The starting design is a 120-residue nanobody modelled against a putative pterin-4-alpha-carbinolamine dehydratase from Gordonia.

Nanobody: QVKLQQSGGGLVQPGGSLRLSCAASESISRFIMTGWYRQAPGNQRELVATILRSDLPAYADSVKGRFTISRDNAKNTVYLQMNNLEPGDTAVYYCNLVERVGYSENEDYWGQGTQVTVSS

Target: MSALPISESEAARSVPGPWQVADGVLVADYTTSNMVKGGEFVARIIDAAEELNHHPDIDLRYSTVHLALLTHSVGALTELDVELAQAISEIATELGLG

Co-folded model of the target and the binder:
Amino acid sequence: MSALPISESEAARSVPGPWQVADGVLVADYTTSNMVKGGEFVARIIDAAEELNHHPDIDLRYSTVHLALLTHSVGALTELDVELAQAISEIATELGLG
Amino acid sequence: QVKLQQSGGGLVQPGGSLRLSCAASESISRFIMTGWYRQAPGNQRELVATILRSDLPAYADSVKGRFTISRDNAKNTVYLQMNNLEPGDTAVYYCNLVERVGYSENEDYWGQGTQVTVSS
């Protein structure tokens, strides 16, 4: 699926905290308290990623989930990265994550 | 099978405007992405604008600020408003709709193409 590159400043303006751009990659860290909550969050993220056919890097740890988004086929951030970050932010809100 | 019918092209002077339309035979709300491509003679087809199901748009640098992609779900139609047209915008424009058809699988649907000619 083709996508268009966007600037880092445009990406940063388009996503809420805790998302930020670091070294050209859209990243977020969520505190999930325990692995059960982290697993639930990851399962919801996978569903959103499959719906968009665009996938993040996910690092699930005991009480945290670390996320990274980049459109590798473009070598830059694209609207797909922003869309998925926004979807993940909504999931986090629904699950009460900060 | 989804069918796409394009309209709205033509000949225009530099600085002019055109609106391209792409009407789908089925609901466009089911497509995860819609976009406009263009192809000038001797060149590869290039993506110029996209809009996601969420209404999040993106544009190629060459058209930012001049082109606006939009859609009307009630009319099952995708639009490309092209303002301040330049001779370099001369091309055949194709609409593209992307449908998710399975896990990690997409299907592309293409319109027939619409000629846009900007006189120099």

All structures and effects on binding here are computed estimates, untested by experiment. Numbering runs sequentially along each chain, not by an antibody scheme.

The binder's CDR1 residues Ile32 and Met33 rest on target Met1, while framework Leu47 covers target Ser2, Ala3 and Leu4. CDR2 lies along the target helix bearing Glu79, Leu80, Val82 and Glu83. CDR3 meets target Glu50, Glu51 and Asn53, and framework Lys64 forms a salt bridge with target Glu10. Every substitution is in the binder, and each mutant is built on and compared with the baseline, the best design so far.

Q: What does Tyr59→Arg + Tyr103→Phe, in CDR2 and CDR3, do?

A: The mutant scores far below the baseline. Tyr59 grazes target Leu4 and Tyr103 leans on target Glu50, but with a charge added at one and a hydroxyl removed from the other, the binder cannot be placed reliably. Either substitution could be responsible.

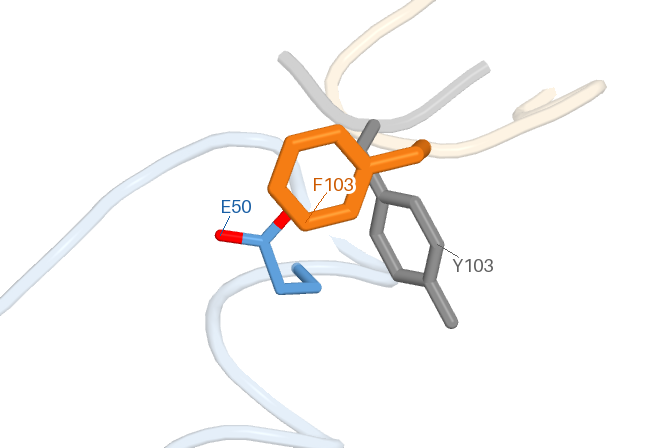
Tyr103→Phe beside target Glu50, with the old side chain gray, the new one orange and the target blue. Throughout, dashed lines are the polar contacts of just the one model drawn; the description keeps to bonds found in a majority of the models.

Q: How does Ser104→Thr fare in CDR3?

A: It is much less likely to bind, by the model. Ser104 hydrogen-bonds to target Glu50 through its backbone, and the mutant has no dependable pose. Threonine keeps the hydroxyl, but its branch may disturb the loop's shape.

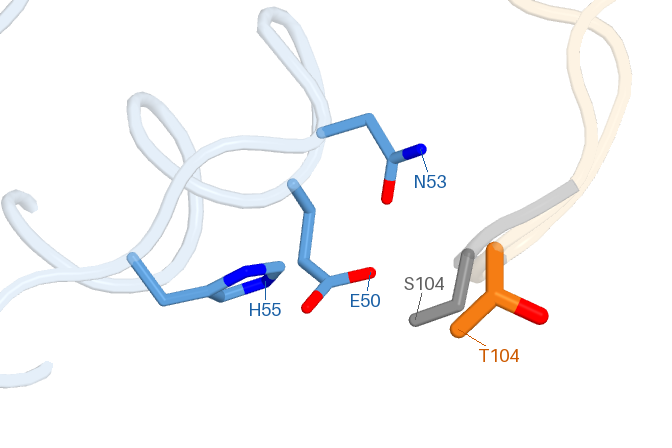
Ser104→Thr with target Glu50, Asn53 and His55.

Q: And Ser104→Arg?

A: This also scores far below the baseline. A positive charge might seem to suit target Glu50, yet no clear binding mode emerges. Since serine's bond uses its backbone, fit within the loop may matter more than charge.

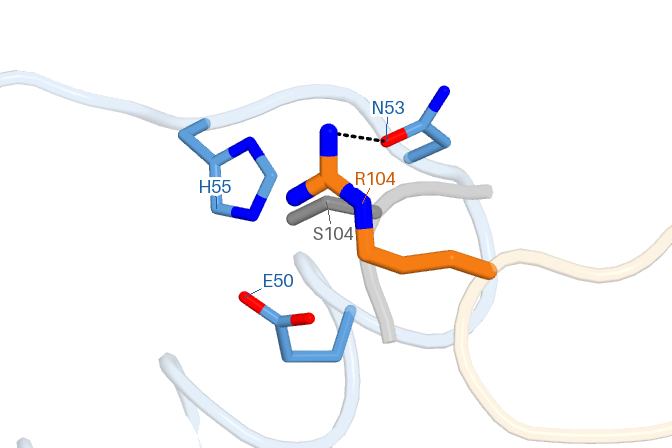
Ser104→Arg with target Glu50, Asn53 and His55.

Q: What comes of Tyr59→Leu in CDR2?

A: It scores above the baseline and is carried forward. Leucine, a smaller nonpolar side chain, brushes target Leu4 just as tyrosine does, so the contacts do not explain the gain.

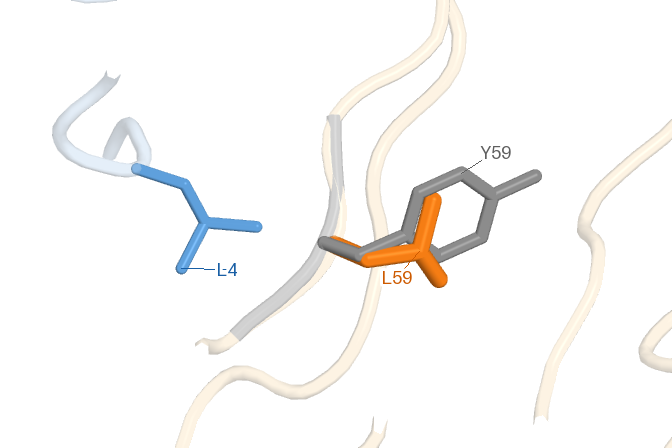
Tyr59→Leu near target Leu4.

Q: How does CDR3 respond to Asn106→Asp?

A: By the model, binding becomes far less likely. Asn106 hydrogen-bonds to target Asn53, whereas the mutant's placement is uncertain. Aspartate has nearly the same shape, so the lost amide donor or the added negative charge may be the cause.

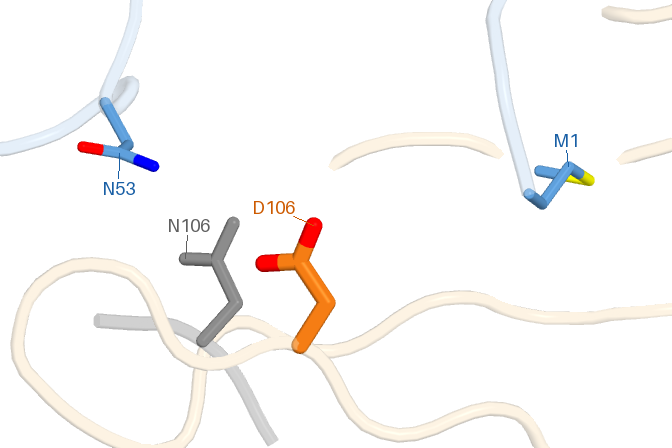
Asn106→Asp with target Met1 and Asn53.

Q: What about Asn106→Leu?

A: It too falls far below the baseline. Leucine's side chain cannot hydrogen-bond to target Asn53, and no trustworthy pose appears. With both a charged and a nonpolar replacement faring poorly, the amide itself probably matters.

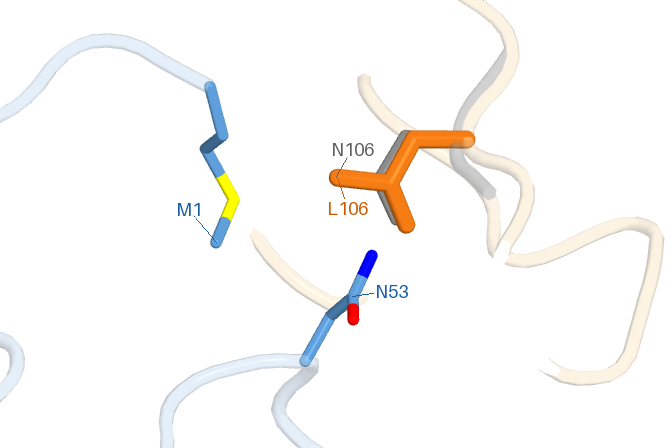
Asn106→Leu laid onto the earlier design's pose, with target Met1 and Asn53.

Q: What follows from Pro57→Thr in CDR2?

A: The mutant is more likely to bind, by the model, and becomes the baseline. Proline makes no lasting target contact, and threonine only skims target Glu79. So faint a contact explains little, though removing proline's ring may let the neighbouring backbone settle.

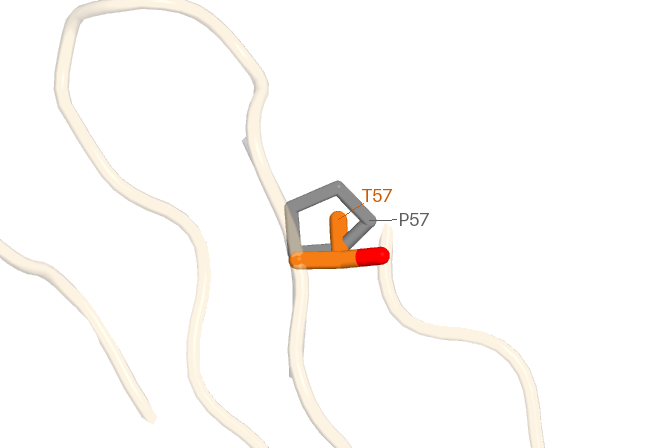
Pro57→Thr, with no target residue close enough to be drawn.

Q: Where does Thr50→Val + Leu52→Ser, both in CDR2, land?

A: Far below the baseline. Binder Thr50 hydrogen-bonds to target Glu79, and binder Leu52 nestles against target Glu79, Leu80 and Glu83. Valine lacks the hydroxyl and serine lacks the nonpolar bulk. Either loss could explain why the mutant finds no convincing position.

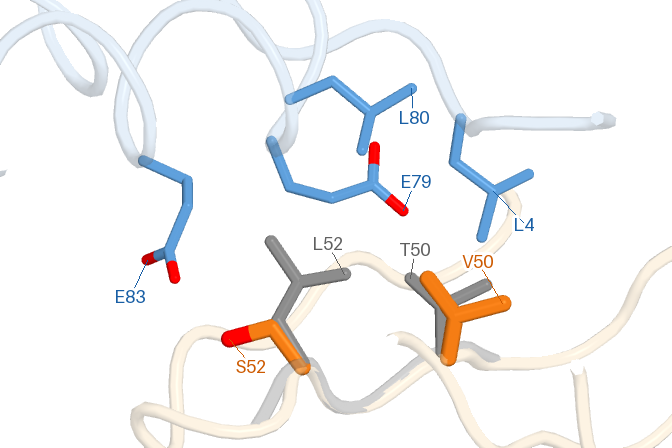
Thr50→Val + Leu52→Ser laid onto the earlier design's pose, with target Leu4, Glu79, Leu80 and Glu83.

Q: What happens with Ile32→Leu + Arg100→Lys, in CDR1 and CDR3?

A: The pair scores above the baseline, and both are kept. Leu32 retains target Met1 and also reaches target Leu52. Lys100 preserves the hydrogen bond to target Glu50's backbone and the contact with Glu51, giving up arginine's salt bridge and packing with Glu50 while meeting target Asn53.

Elsewhere, binder Ser54 gains a backbone hydrogen bond and packing with target Glu83, and binder Leu56 loses contact with target Glu79. A better overall fit may outweigh the lost salt bridge, but neither substitution can be credited alone.

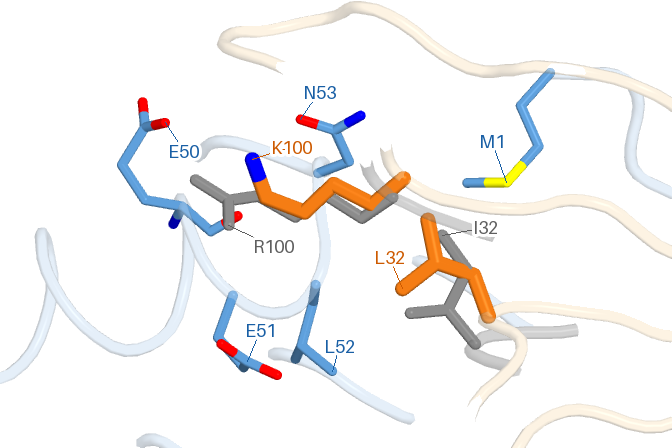
Ile32→Leu + Arg100→Lys with target Met1, Glu50, Glu51, Leu52 and Asn53.

Q: What does Ser104→Asn do in CDR3?

A: It scores about level with the baseline, so serine stays. The backbone at 104 now bonds to target Asn53, and asparagine preserves that bond. This small polar residue may suit the loop better than threonine or arginine, though those were tried on a different baseline.

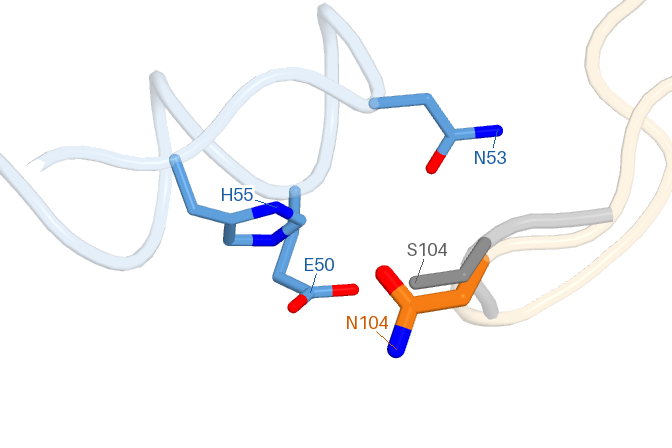
Ser104→Asn with target Glu50, Asn53 and His55.

Q: How does Ala58→Val + Tyr103→His, in CDR2 and CDR3, compare?

A: The model finds it much less likely to bind. Ala58 tucks against target Leu4 and Glu79, and Tyr103 against target Glu50, but the mutant has no reliable pose. Valine may crowd alanine's niche, although histidine's effect cannot be separated out.

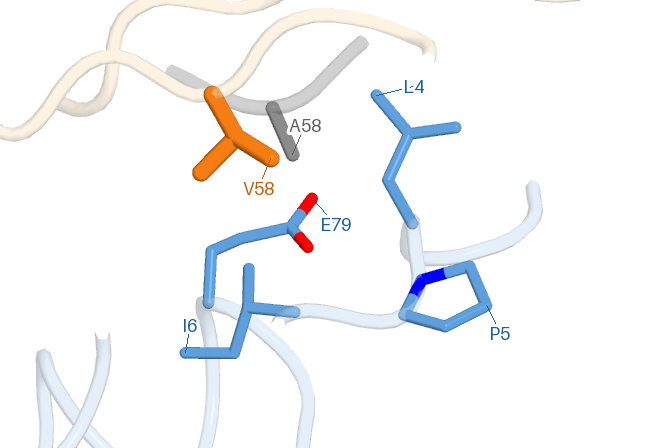
Ala58→Val with target Leu4, Pro5, Ile6 and Glu79.

Q: What about Gly102→Arg in CDR3?

A: Its score drops far below the baseline. Glycine only grazes target Asn53, yet with arginine the complex becomes uncertain. The loop may need glycine's flexibility or tiny size.

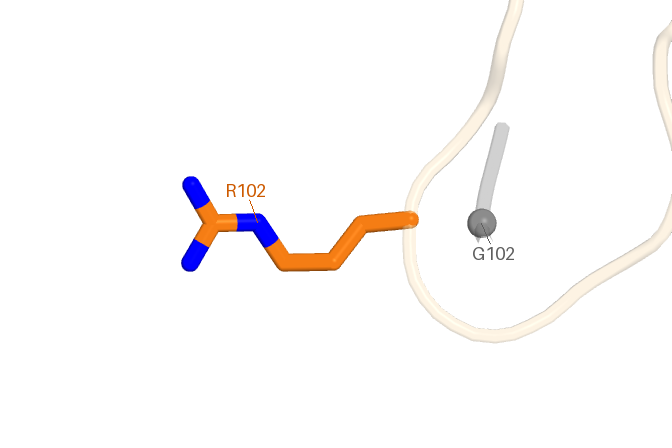
Gly102→Arg laid onto the earlier design's pose, with no target residue near enough to be drawn.

Q: What is the effect of Lys100→Leu in the same loop?

A: Binding is far less likely, by the model. Lysine bonds to target Glu50's backbone and lies against target Glu51 and Asn53, while leucine yields no credible placement. Arginine and lysine both make that bond, suggesting that this acidic patch favors a long, positive hydrogen-bond donor.

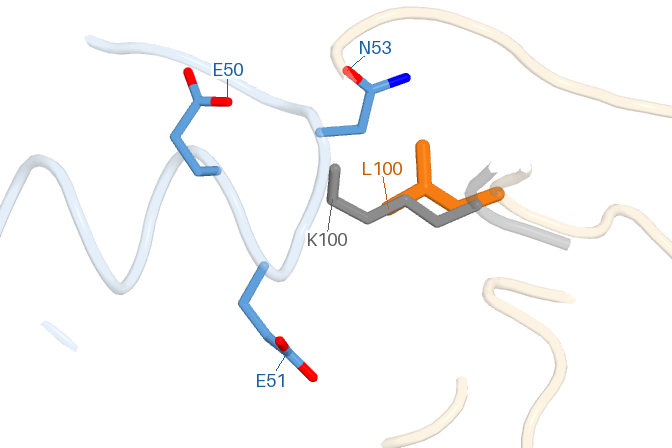
Lys100→Leu with target Glu50, Glu51 and Asn53.

Q: How does Leu52→Ile fare in CDR2?

A: It scores far below the baseline. Isoleucine meets the same target residues, Glu79, Leu80 and Glu83, but binder Ala58 loses its contact with Glu79. Branching nearer the backbone may shift CDR2, though this small change hardly explains so large a drop.

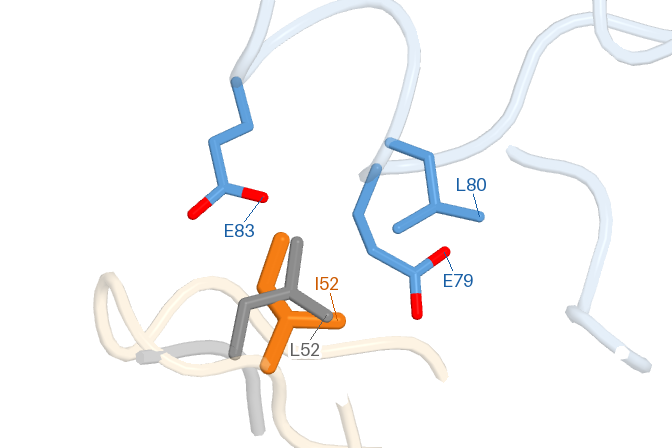
Binder Leu52→Ile with target Glu79, Leu80 and Glu83.

Q: And Leu52→Tyr + Arg53→Gln, also in CDR2?

A: This pair is much less likely to bind, by the model. Binder Leu52 fits against target Glu79, Leu80 and Glu83, and binder Arg53 forms a salt bridge with target Glu51 in this baseline. The mutant cannot be positioned with confidence, perhaps because of the bulky ring, the lost charge or both.

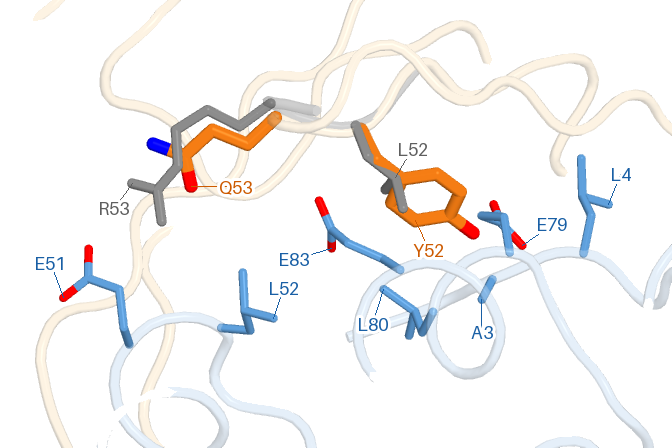
Leu52→Tyr + Arg53→Gln laid onto the earlier design's pose, with target residues including Glu51, Glu79, Leu80 and Glu83.

Q: What comes of Thr34→Leu + Leu56→Ile, in CDR1 and CDR2?

A: The mutant scores above the baseline and replaces it. Neither residue at 34 holds a target contact, and Ile56 sits on target Val82 and Glu83 as leucine does. The salt bridge from binder Lys64 to target Glu10, which has lapsed since the start, returns. The binder may be seated a little differently, but the credit belongs to the pair.

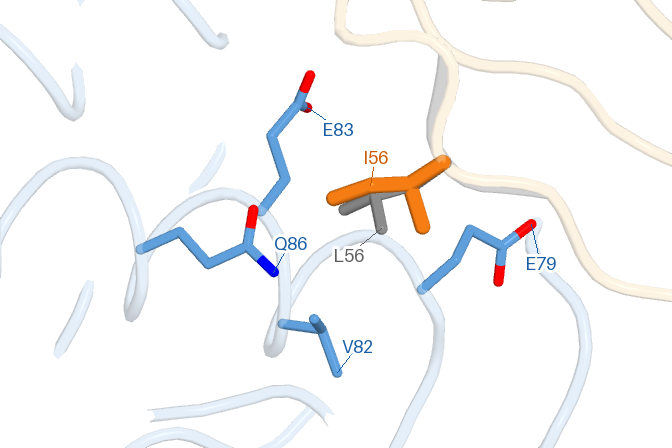
Leu56→Ile with target Glu79, Val82, Glu83 and Gln86.

Q: Where does Tyr103→Val + Ser104→Asn, in CDR3, land?

A: It scores about the same as the baseline and is not kept. Valine only brushes target Glu50 and Asn53, where tyrosine rests on Glu50, and the backbone bond from 104 to target Asn53 survives. The ring seems dispensable here, which casts suspicion on Tyr59→Arg and Ala58→Val in the earlier pairs without isolating either.

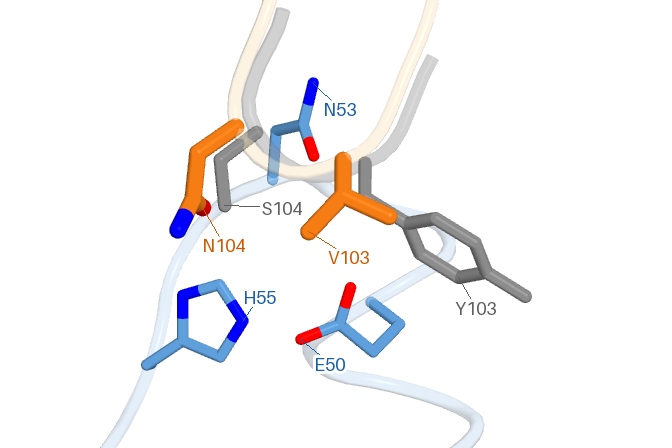
Tyr103→Val + Ser104→Asn with target Glu50, Asn53 and His55.

The best design carries Ile32→Leu + Thr34→Leu + Leu56→Ile + Pro57→Thr + Tyr59→Leu + Arg100→Lys. It scores far above the start, and its interface is predicted with confidence.

Final sequence: QVKLQQSGGGLVQPGGSLRLSCAASESISRFLMLGWYRQAPGNQRELVATILRSDITALADSVKGRFTISRDNAKNTVYLQMNNLEPGDTAVYYCNLVEKVGYSENEDYWGQGTQVTVSS

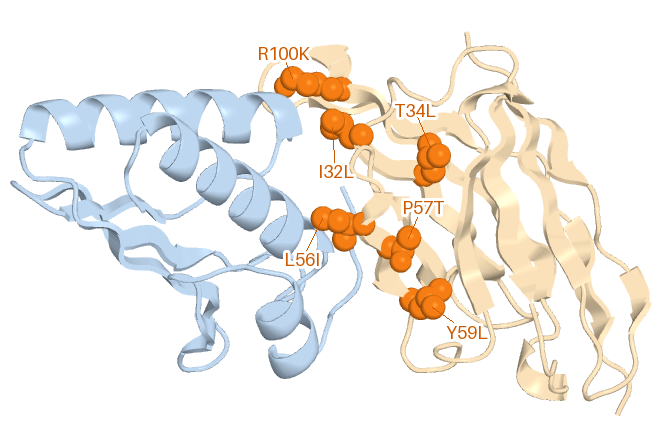
The final complex, with the target pale blue, the binder pale orange and side chains that differ from the start as orange spheres.

The predictions favor a binder that covers the target's N-terminus with nonpolar side chains, here Leu32, Met33, Leu47 and Val98. Along the target helix from Glu79 to Glu83, the preferred design offers hydrogen bonds from Thr50 and Ser54, leucine specifically at 52, an aliphatic residue at 56 and a small alanine at 58. Binder Thr57 and Leu59 each help despite little direct contact.

Around target Glu50, Glu51 and Asn53, the predictions favor a long positive side chain at binder position 100, an amide at 106, and serine or asparagine at 104, where the backbone does the bonding. Binder Arg53 and Lys64 add salt bridges to target Glu51 and Glu10.

In the binder, the model argues against threonine or arginine at 104, arginine in place of Gly102, leucine at 100, isoleucine at 52 and loss of the Asn106 amide. On this acidic surface, added positive charge is no guarantee of better predicted binding, and even a conservative substitution can cost a great deal.